The starting design is a 92-residue helical minibinder that rests against 4-hydroxy-2-oxoglutarate aldolase through its third and fourth helices and the loop between them. All structures and binding changes described here are computational predictions, with no measurement behind them.

Target sequence: MDIKNEIIRKIRMNRISTTEVADCLGKTGVFKDSHAVNRGHFAVGNVKWIYALDESNWSIHEQIREVQAGDVVMIEAFNCGDRAIIGELVTKFAVLYREAVAIISNANMRDANDIIKQNYPMWCKGFSPVGCFNKYIEQPLDSVIEKEHRDKYEGSIAVCDDTGVVIIPKEQHTEEFLKKLENIENQEDIWFEYLDKYKWDTYDIVCLKKYLND

Starting binder sequence: SDYDRFMRQVRELSQDPDPSRDRANAAKIAALFDEMLRVLNLGRRQRYKLKKFKSFMVNGLAGRTDPDQYRWNLRQLGAAVVDMLEAFKSQQ

A model of the two together, with the target as the first chain:
Amino acid sequence: MDIKNEIIRKIRMNRISTTEVADCLGKTGVFKDSHAVNRGHFAVGNVKWIYALDESNWSIHEQIREVQAGDVVMIEAFNCGDRAIIGELVTKFAVLYREAVAIISNANMRDANDIIKQNYPMWCKGFSPVGCFNKYIEQPLDSVIEKEHRDKYEGSIAVCDDTGVVIIPKEQHTEEFLKKLENIENQEDIWFEYLDKYKWDTYDIVCLKKYLND
Amino acid sequence: SDYDRFMRQVRELSQDPDPSRDRANAAKIAALFDEMLRVLNLGRRQRYKLKKFKSFMVNGLAGRTDPDQYRWNLRQLGAAVVDMLEAFKSQQ
């Protein structure tokens, strides 16, 4: 199993939180403006990067065909304003029939009632009843912008929970990072033991680390 | 081991080929959480994760009427429980 898949498996099996993953990244990695629609989901997987452009979702329909089982589908919107980029139809296709583990986006979605009622694993900016057009766009996304975002996100790892979405960049797909993940839960166990069992305040636990002398 | 027994039971219930049994099987899995919490020697974090997941499973299946969506959720929830139990076993 390659190191990327070992990292995904460790996070999935131990349900390592976005907060813990971000701590392992040096308190970085948040995918901004992407918030859990339905509470309680936990997802981790390969990022499949796709985009919407110029108030059209044509490119989303074209690119969603490439989604594979286990993917976290990341959808970025460029020049779409507040328009919703997808709704229940695309979500159902990706999640149920292509077996994506999550959809994450920095844009609005439509069909809020259905997405919430069906408990889809979705993180997004919010909801809007006004959608994108379905219109072929002759001018593609600017090649510099596309390359920058695709290089950053395609093939990365996304971790998704109630707190948000954290991206593990490809340069961190290493044995060193896997080791950080293995160690992070142990520190929290120690902190909660002193809080819950010994009733120490958090200044003594976190700032002064008095448990190191105990 | 009790972990192996619970993993087998959850797999069988969540992967039953007969979709007409999905709702009854979901209820059986929900009951297994109470047995897991009673039988397994779990630490604080493991108990929290298991209790939180039980609540998530109950809420995630509630009110669903589309059989395909219900079945998909049941299979995903079952796989997640099995993953969690395997991790707990390896931490013994």
């Amino acid at each position: 199993m390659d190191i990327k898949n070992e990292i995904i498996r460790k996070i999935r099996m131990n349900r390592i939180s976005t907060t813990e993953v971000a701590d392992c990244l040096g308190k970085t990695g948040v995918f901004k403006d992407s918030h859990a629609v339905n509470r309680g989901h936990f997802a981790v997987g390969n990022v499949k990067w796709i985009y919407a452009l110029d108030e059209s979702n044509w490119s989303i329909h074209e690119q969603i065909r490439e989604v594979q089982a286990g993917d976290v589908v990341m959808i970025e919107a460029f020049n779409c304003g507040d328009r919703a980029i997808i709704g229940e139809l695309v979500t159902k296709f990706a999640v149920l029939y292509r077996e994506a583990v999550a959809i994450i986006s920095n844009a609005n979605m439509r069909d809020a009632n259905d997405i919430i009622k069906q408990n889809y694993p979705m993180w997004c900016k919010g909801f809007s009843p006004v959608g994108c057009f379905n219109k072929y766009i002759e001018q593609p996304l600017d090649s510099v912008i596309e390359k920058e975002h695709r290089d950053k996100y395609e093939g990365s790892i996304a971790v998704c929970d109630d707190t948000g979405v954290v991206i593990i960049p490809k340069e961190q797909h290493t044995e060193e990072f896997l080791k950080k993940l293995e160690n992070i839960e142990n520190q929290e166990d120690i902190w909660f033991e002193y809080l819950d069992k010994y009733k120490w305040d958090t200044y003594d636990i976190v700032c002064l680390k008095k448990y190191l002398n105990d | 081991s009790d972990y192996d027994r619970f993993m087998r039971q959850v797999r069988e219930l969540s992967q039953d080929p007969d979709p007409s049994r999905d709702r009854a099987n979901a209820a059986k899995i929900a009951a297994l959480f109470d047995e897991m919490l009673r039988v397994l020697n779990l630490g604080r974090r493991q108990r929290y994760k298991l209790k939180k997941f039980k609540s998530f499973m109950v809420n995630g299946l509630a009110g669903r009427t589309d059989p395909d969506q219900y079945r998909w959720n049941l299979r995903q929830l079952g796989a997640a429980v099995v993953d969690m139990l395997e991790a707990f076993k390896s931490q013994q």

On binder helix 3, R45 and K49 form salt bridges with target E185, while F53 lies against target R15 and F56 against target G40 and H41. The binder's loop meets target Q118, N119 and K92. Helix 4 sets W72 on the target's hydrophobic V95, L96 and P121, then pairs D83 and E86 with target R12 and R9. Each variant is made from, and compared with, the best design so far, called the parent.

What does Q91L do at the end of helix 4? It is predicted to destabilize the complex severely, and the starting design remains the parent. Binder Q91 makes a hydrogen bond to target N14 that a leucine side chain cannot supply. Losing it may contribute, but the variant cannot be placed reliably on the target, so the cause is uncertain.

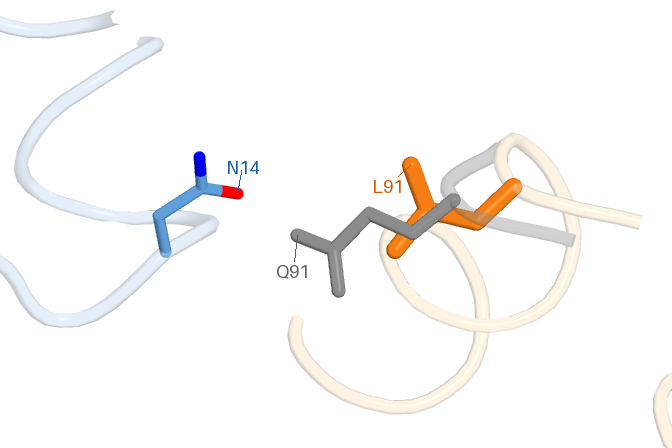
Q91L beside target N14, with the old side chain in gray, the new one in orange and the target in blue. Each close-up shows one of several predicted models, with close polar atoms joined by dashes; the discussion ignores those that don't recur across predictions.

How does R64V fare in the loop? This edit is predicted to improve binding, and the variant becomes the parent. The arginine lies against target Q118 and N119 and hydrogen-bonds to the Q118 backbone. Valine still touches Q118, and its backbone now bonds to that of target K117. Nearby, binder G60 gains a backbone hydrogen bond to target N119, and binder T65 meets target K117 and Q118, although binder Q69 loses contacts. A short, branched side chain may help the loop settle against this stretch of the target.

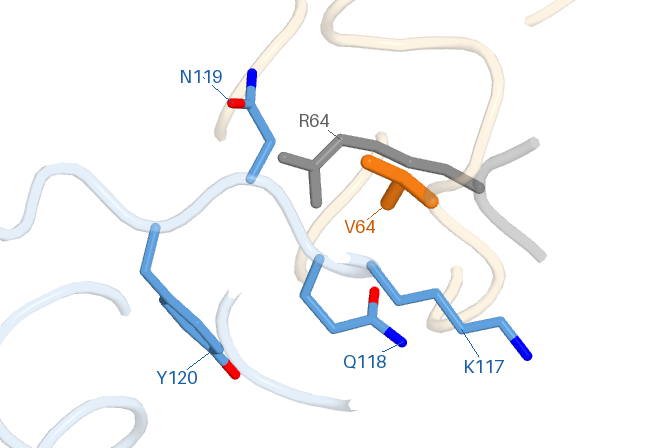
R64V with target K117, Q118, N119 and Y120.

What happens when Q69M and L77Y are made together in helix 4? The pair is predicted to boost binding greatly, and both edits are carried forward. In the parent, Q69 rests only on target Y120, whereas methionine also reaches target L96 and Q118, as suits a flexible, nonpolar side chain on a partly hydrophobic surface. Binder L77 has no lasting contact, but tyrosine is long and polar enough to hydrogen-bond to target N119. Either edit could account for much of the gain, and this variant does not separate them.

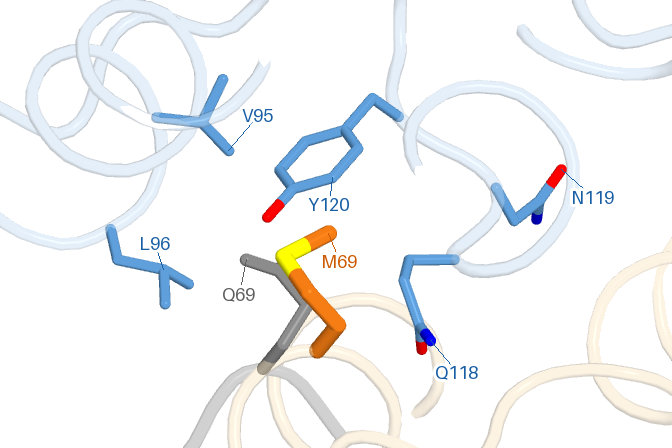
Q69M among target V95, L96, Q118, N119 and Y120.

Does R44S in helix 3 make a difference? Predicted binding is essentially unchanged, so the parent stays. Binder R44 only grazes target F192 and D196, and serine still brushes D196. Its neighbor R45 gives up contacts with target E185 and leans on target F192 instead. Position 44 appears to lie at the margin of the interface, where a long, charged side chain adds little.

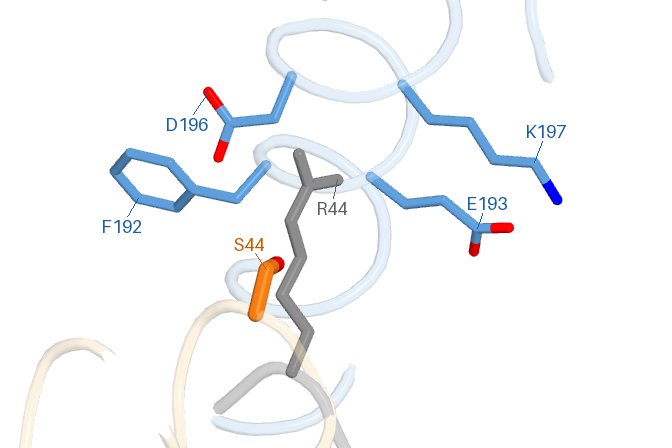
R44S near target F192, E193, D196 and K197.

What about M84V in helix 4? The complex is predicted to be about as stable as before, and the edit is not kept. Both methionine and valine lie against target R15, suggesting that a smaller nonpolar group is enough here. The salt bridge between binder E86 and target R9 disappears without an evident cost.

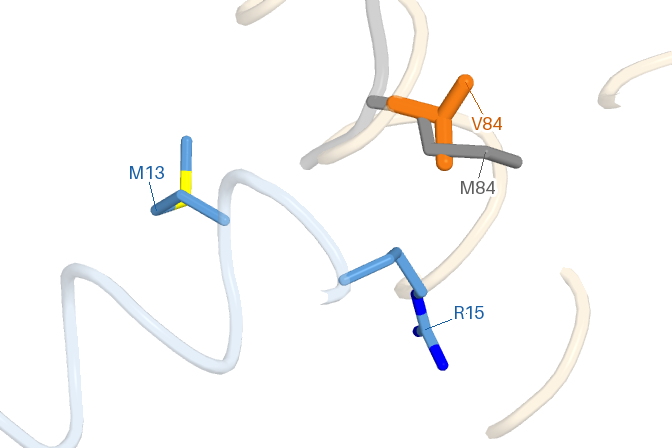
M84V beside target M13 and R15.

How do M69Y and N73L act together in helix 4? They are predicted to impair binding, and neither is retained. Tyrosine preserves the methionine's contacts with target L96, Q118 and Y120 and adds a hydrogen bond to the backbone of target N119. Binder N73, however, bonds to the target's Q118 backbone and to N119, and leucine merely skims them. Losing the asparagine's amide is a plausible cause, though the bulkier tyrosine could contribute, and binder W72 also slips off target P121.

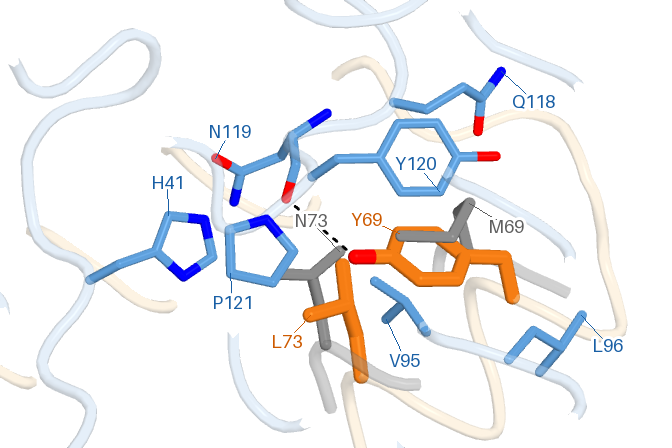
M69Y and N73L with target residues including L96, Q118, N119, Y120 and P121.

What does N73T do on its own? It is predicted to diminish binding, so asparagine stays. Threonine is polar, but it is shorter and holds no lasting contact with the target. The hydrogen bonds from this position to target Q118 and N119 vanish, and binder D66 no longer rests against Q118. Taken with the leucine variant, this suggests that position 73 needs both reach and hydrogen-bonding ability.

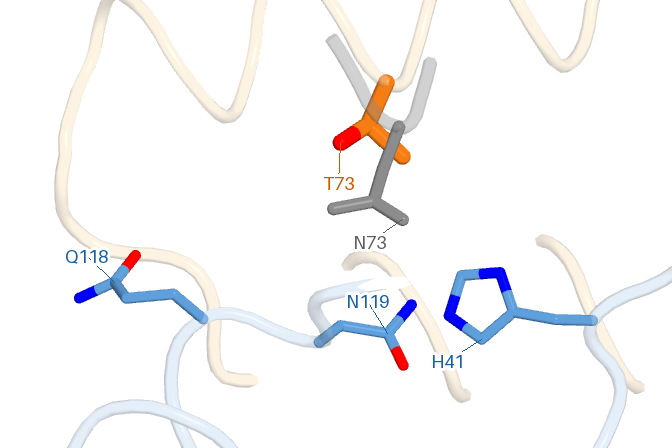
N73T near target H41, Q118 and N119.

What follows from combining W72D and M84E in helix 4? This variant is predicted to destabilize the complex sharply and is set aside. Binder W72 spreads its ring over target V95, L96 and P121, while aspartate touches only L96 and brings a charge to a nonpolar patch. Glutamate at binder position 84 keeps the contact with target R15 and adds a salt bridge to it. The missing tryptophan is the likelier source of the damage, although neither edit is tested alone.

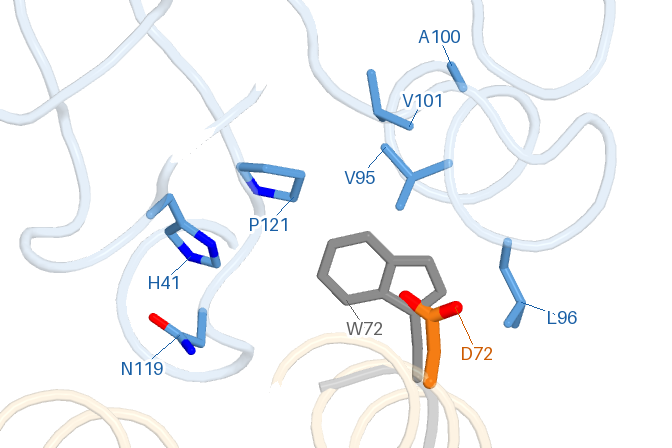
W72D with target residues including H41, V95, L96 and P121.

How does the complex respond to D83Q in helix 4? The edit is predicted to impair binding, and the parent is retained. Binder D83 forms a salt bridge with target R12 and touches target M13. Glutamine lies against both but has no charge to pair with the arginine. Binder E86 also loses its bridge to target R9, and binder A87 leaves target M13, so the aspartate may help hold this end of the helix in place.

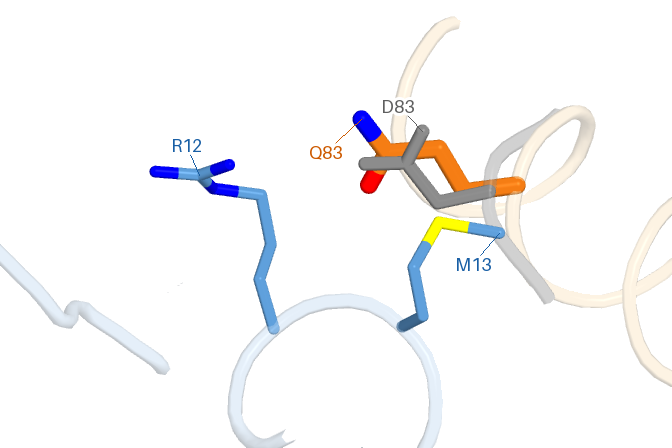
D83Q beside target R12 and M13.

What if D83P is paired with E86D in the same helix? Together they are predicted to diminish binding, and both are dropped. Proline still touches target M13 but cannot form the salt bridge to target R12, and it tends to disturb helices. Aspartate at binder position 86 keeps the charge of glutamate yet seems too short to reach target R9 or M13. Farther away, binder R45 loses its hold on target E185. The cost cannot be divided between the edits from this variant alone.

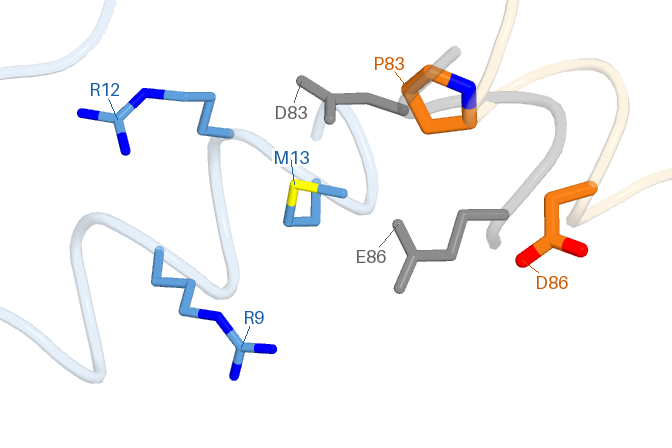
D83P and E86D with target R9, R12 and M13.

What is the effect of E86V alone? It is predicted to leave binding much as it is, and the parent stands. Valine gives up the salt bridge to target R9 while staying against target M13. As with M84V, that bridge appears dispensable, so a salt bridge seen in a structure need not contribute much to stability.

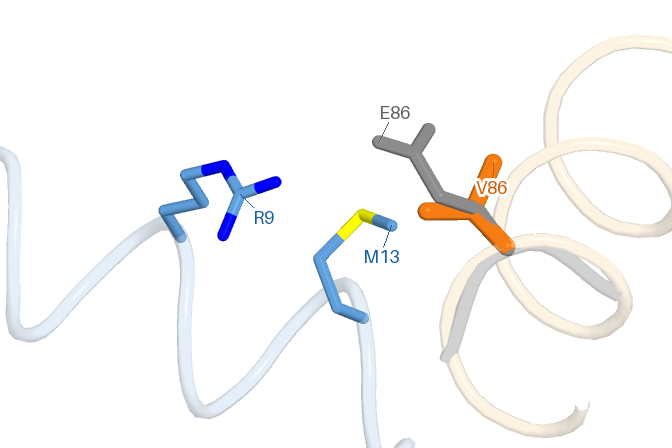
E86V beside target R9 and M13.

Where do G63E in the loop and A87S in helix 4 lead? Little change in stability is predicted, and neither edit is adopted. Binder position 63 only brushes target K117, whether it holds glycine or glutamate. Serine keeps the alanine's contact with target M13 and adds a hydrogen bond to target N14. That bond may simply replace one with water, leaving little net gain.

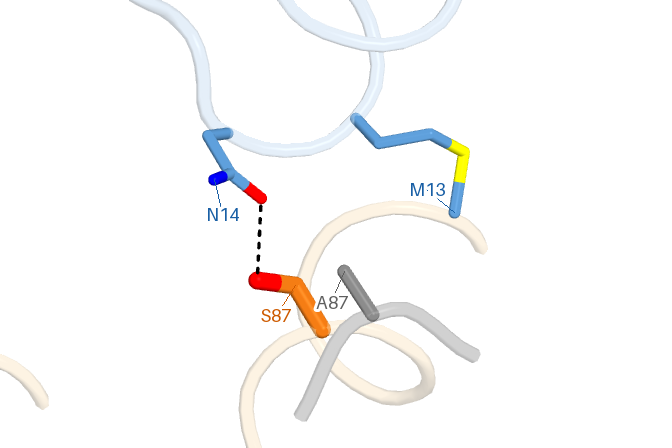
A87S beside target M13 and N14.

How does D83P behave by itself? It is predicted to destabilize the complex, so D83 remains. Contact with target M13 survives, but the salt bridge to target R12 is gone, as are those from binder R45 and E86 to target E185 and R9. Proline therefore carries a cost even without E86D. Because helix-friendly glutamine also fares poorly here, the lost charge is a reasonable common explanation, perhaps with added strain from proline.

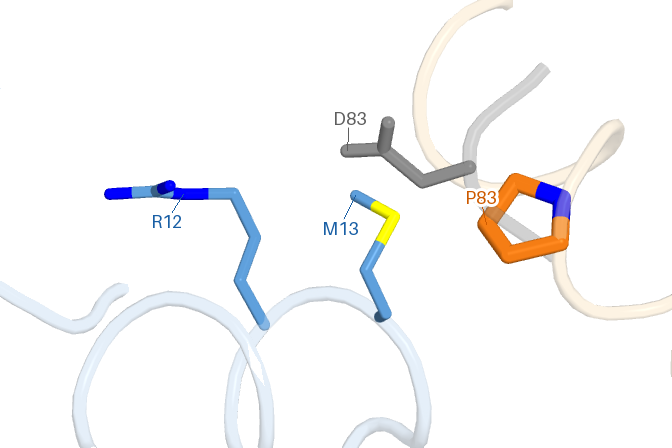
D83P next to target R12 and M13.

Do R44P in helix 3 and T65D in the loop shift the balance? Binding is predicted to hold roughly steady, and the parent is unchanged. Proline removes only the arginine's glancing contacts with target F192 and D196. Aspartate preserves the threonine's contact with target K117 and its hydrogen bonds to target Q118, and adds a salt bridge to K117. The new bridge may be worth little, or the two edits may offset each other.

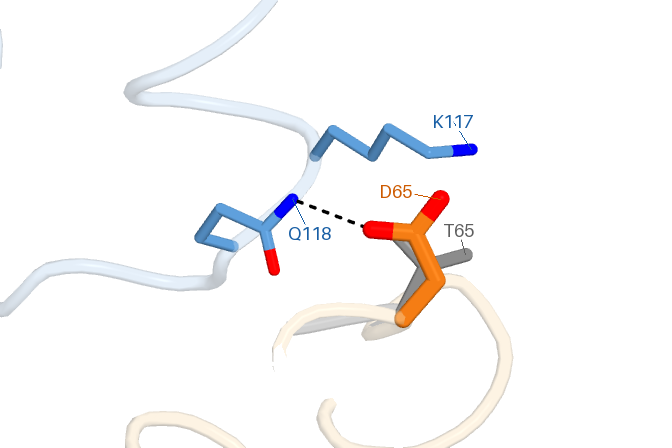
T65D with target K117 and Q118.

What comes of D66N in the loop with E86R in helix 4? The combination is predicted to impair binding and is not carried forward. Asparagine keeps the backbone hydrogen bond to target Q118 and avoids the aspartate's like-charge approach to target E88, but it loses the salt bridge to target K92 and the close fit against Q118. Arginine at binder position 86 cannot pair with target R9 and hardly reaches target M13. Since E86V is tolerated, suspicion falls on D66N, although a positive charge near R9 could cost more than a neutral valine does.

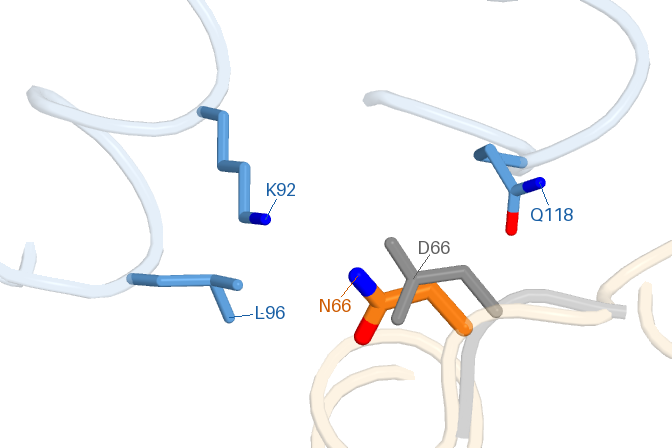
D66N near target K92, L96 and Q118.

Does Y3F in helix 1 matter? No appreciable change in binding is predicted, and tyrosine stays. Neither ring makes a lasting contact with the target, so removing the hydroxyl takes nothing directly from the interface. Small shifts around binder R45 and D66 have no evident net effect.

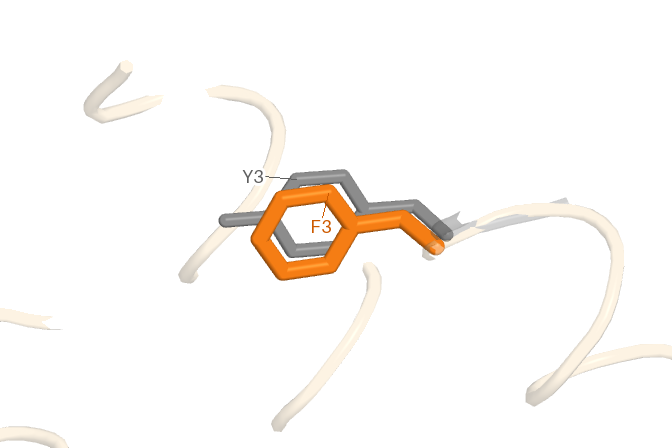
Y3F on the binder, with no target residue close enough to be drawn.

What does F56D do in helix 3? It is predicted to stabilize the complex, and this variant becomes the parent. By this point the phenylalanine has lost its original contact with target H41 and rests only on target G40, a contact that aspartate preserves. Binder K52, one helical turn away, gains a salt bridge to target D162. The benefit may be indirect, with the smaller, acidic side chain giving the lysine room or helping to orient it.

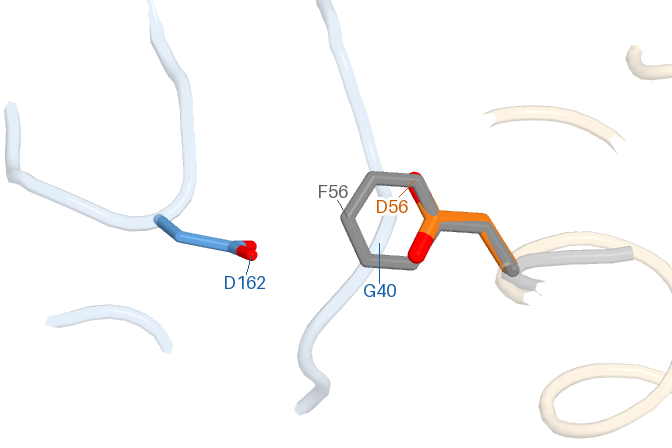
F56D with target G40 and D162.

The best design overall carries R64V, Q69M, L77Y and F56D. Together these edits are predicted to improve binding greatly over the start, and the interface is modelled with confidence.

Final binder sequence: SDYDRFMRQVRELSQDPDPSRDRANAAKIAALFDEMLRVLNLGRRQRYKLKKFKSDMVNGLAGVTDPDMYRWNLRQYGAAVVDMLEAFKSQQ

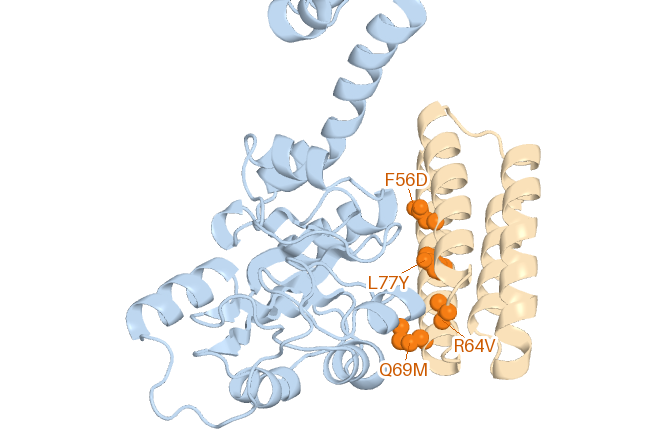
The whole final complex, with the target in pale blue, the binder in pale orange and the side chains that differ from the start as orange spheres.

Against this target, the predictions favor nonpolar cover for the patch formed by target V95, L96, Y120 and P121, supplied by a broad aromatic ring at binder position 72 and methionine at 69. Beside that patch, they favor hydrogen bonds to the target loop from K117 to N119. Binder N73, Y77 and a loop containing V64 provide these, though the benefit of Y77 is seen only together with M69. They also favor an acidic side chain at binder position 83 facing target R12, probably another at 66 facing target K92, and aspartate at 56, alongside the pairing of binder K52 with target D162.

Binder positions 3, 44, 63, 65, 84, 86 and 87 each tolerate at least one substitution, and extra polar contacts there bring no clear predicted gain. The changes to avoid are a small, charged residue in place of W72, loss of the amide at 73, glutamine or proline at 83, and removal of the acids at 66 and 86 together. The predictions also favor glutamine over leucine at binder position 91, although its hydrogen bond to target N14 is not among the final contacts and the reason remains unclear.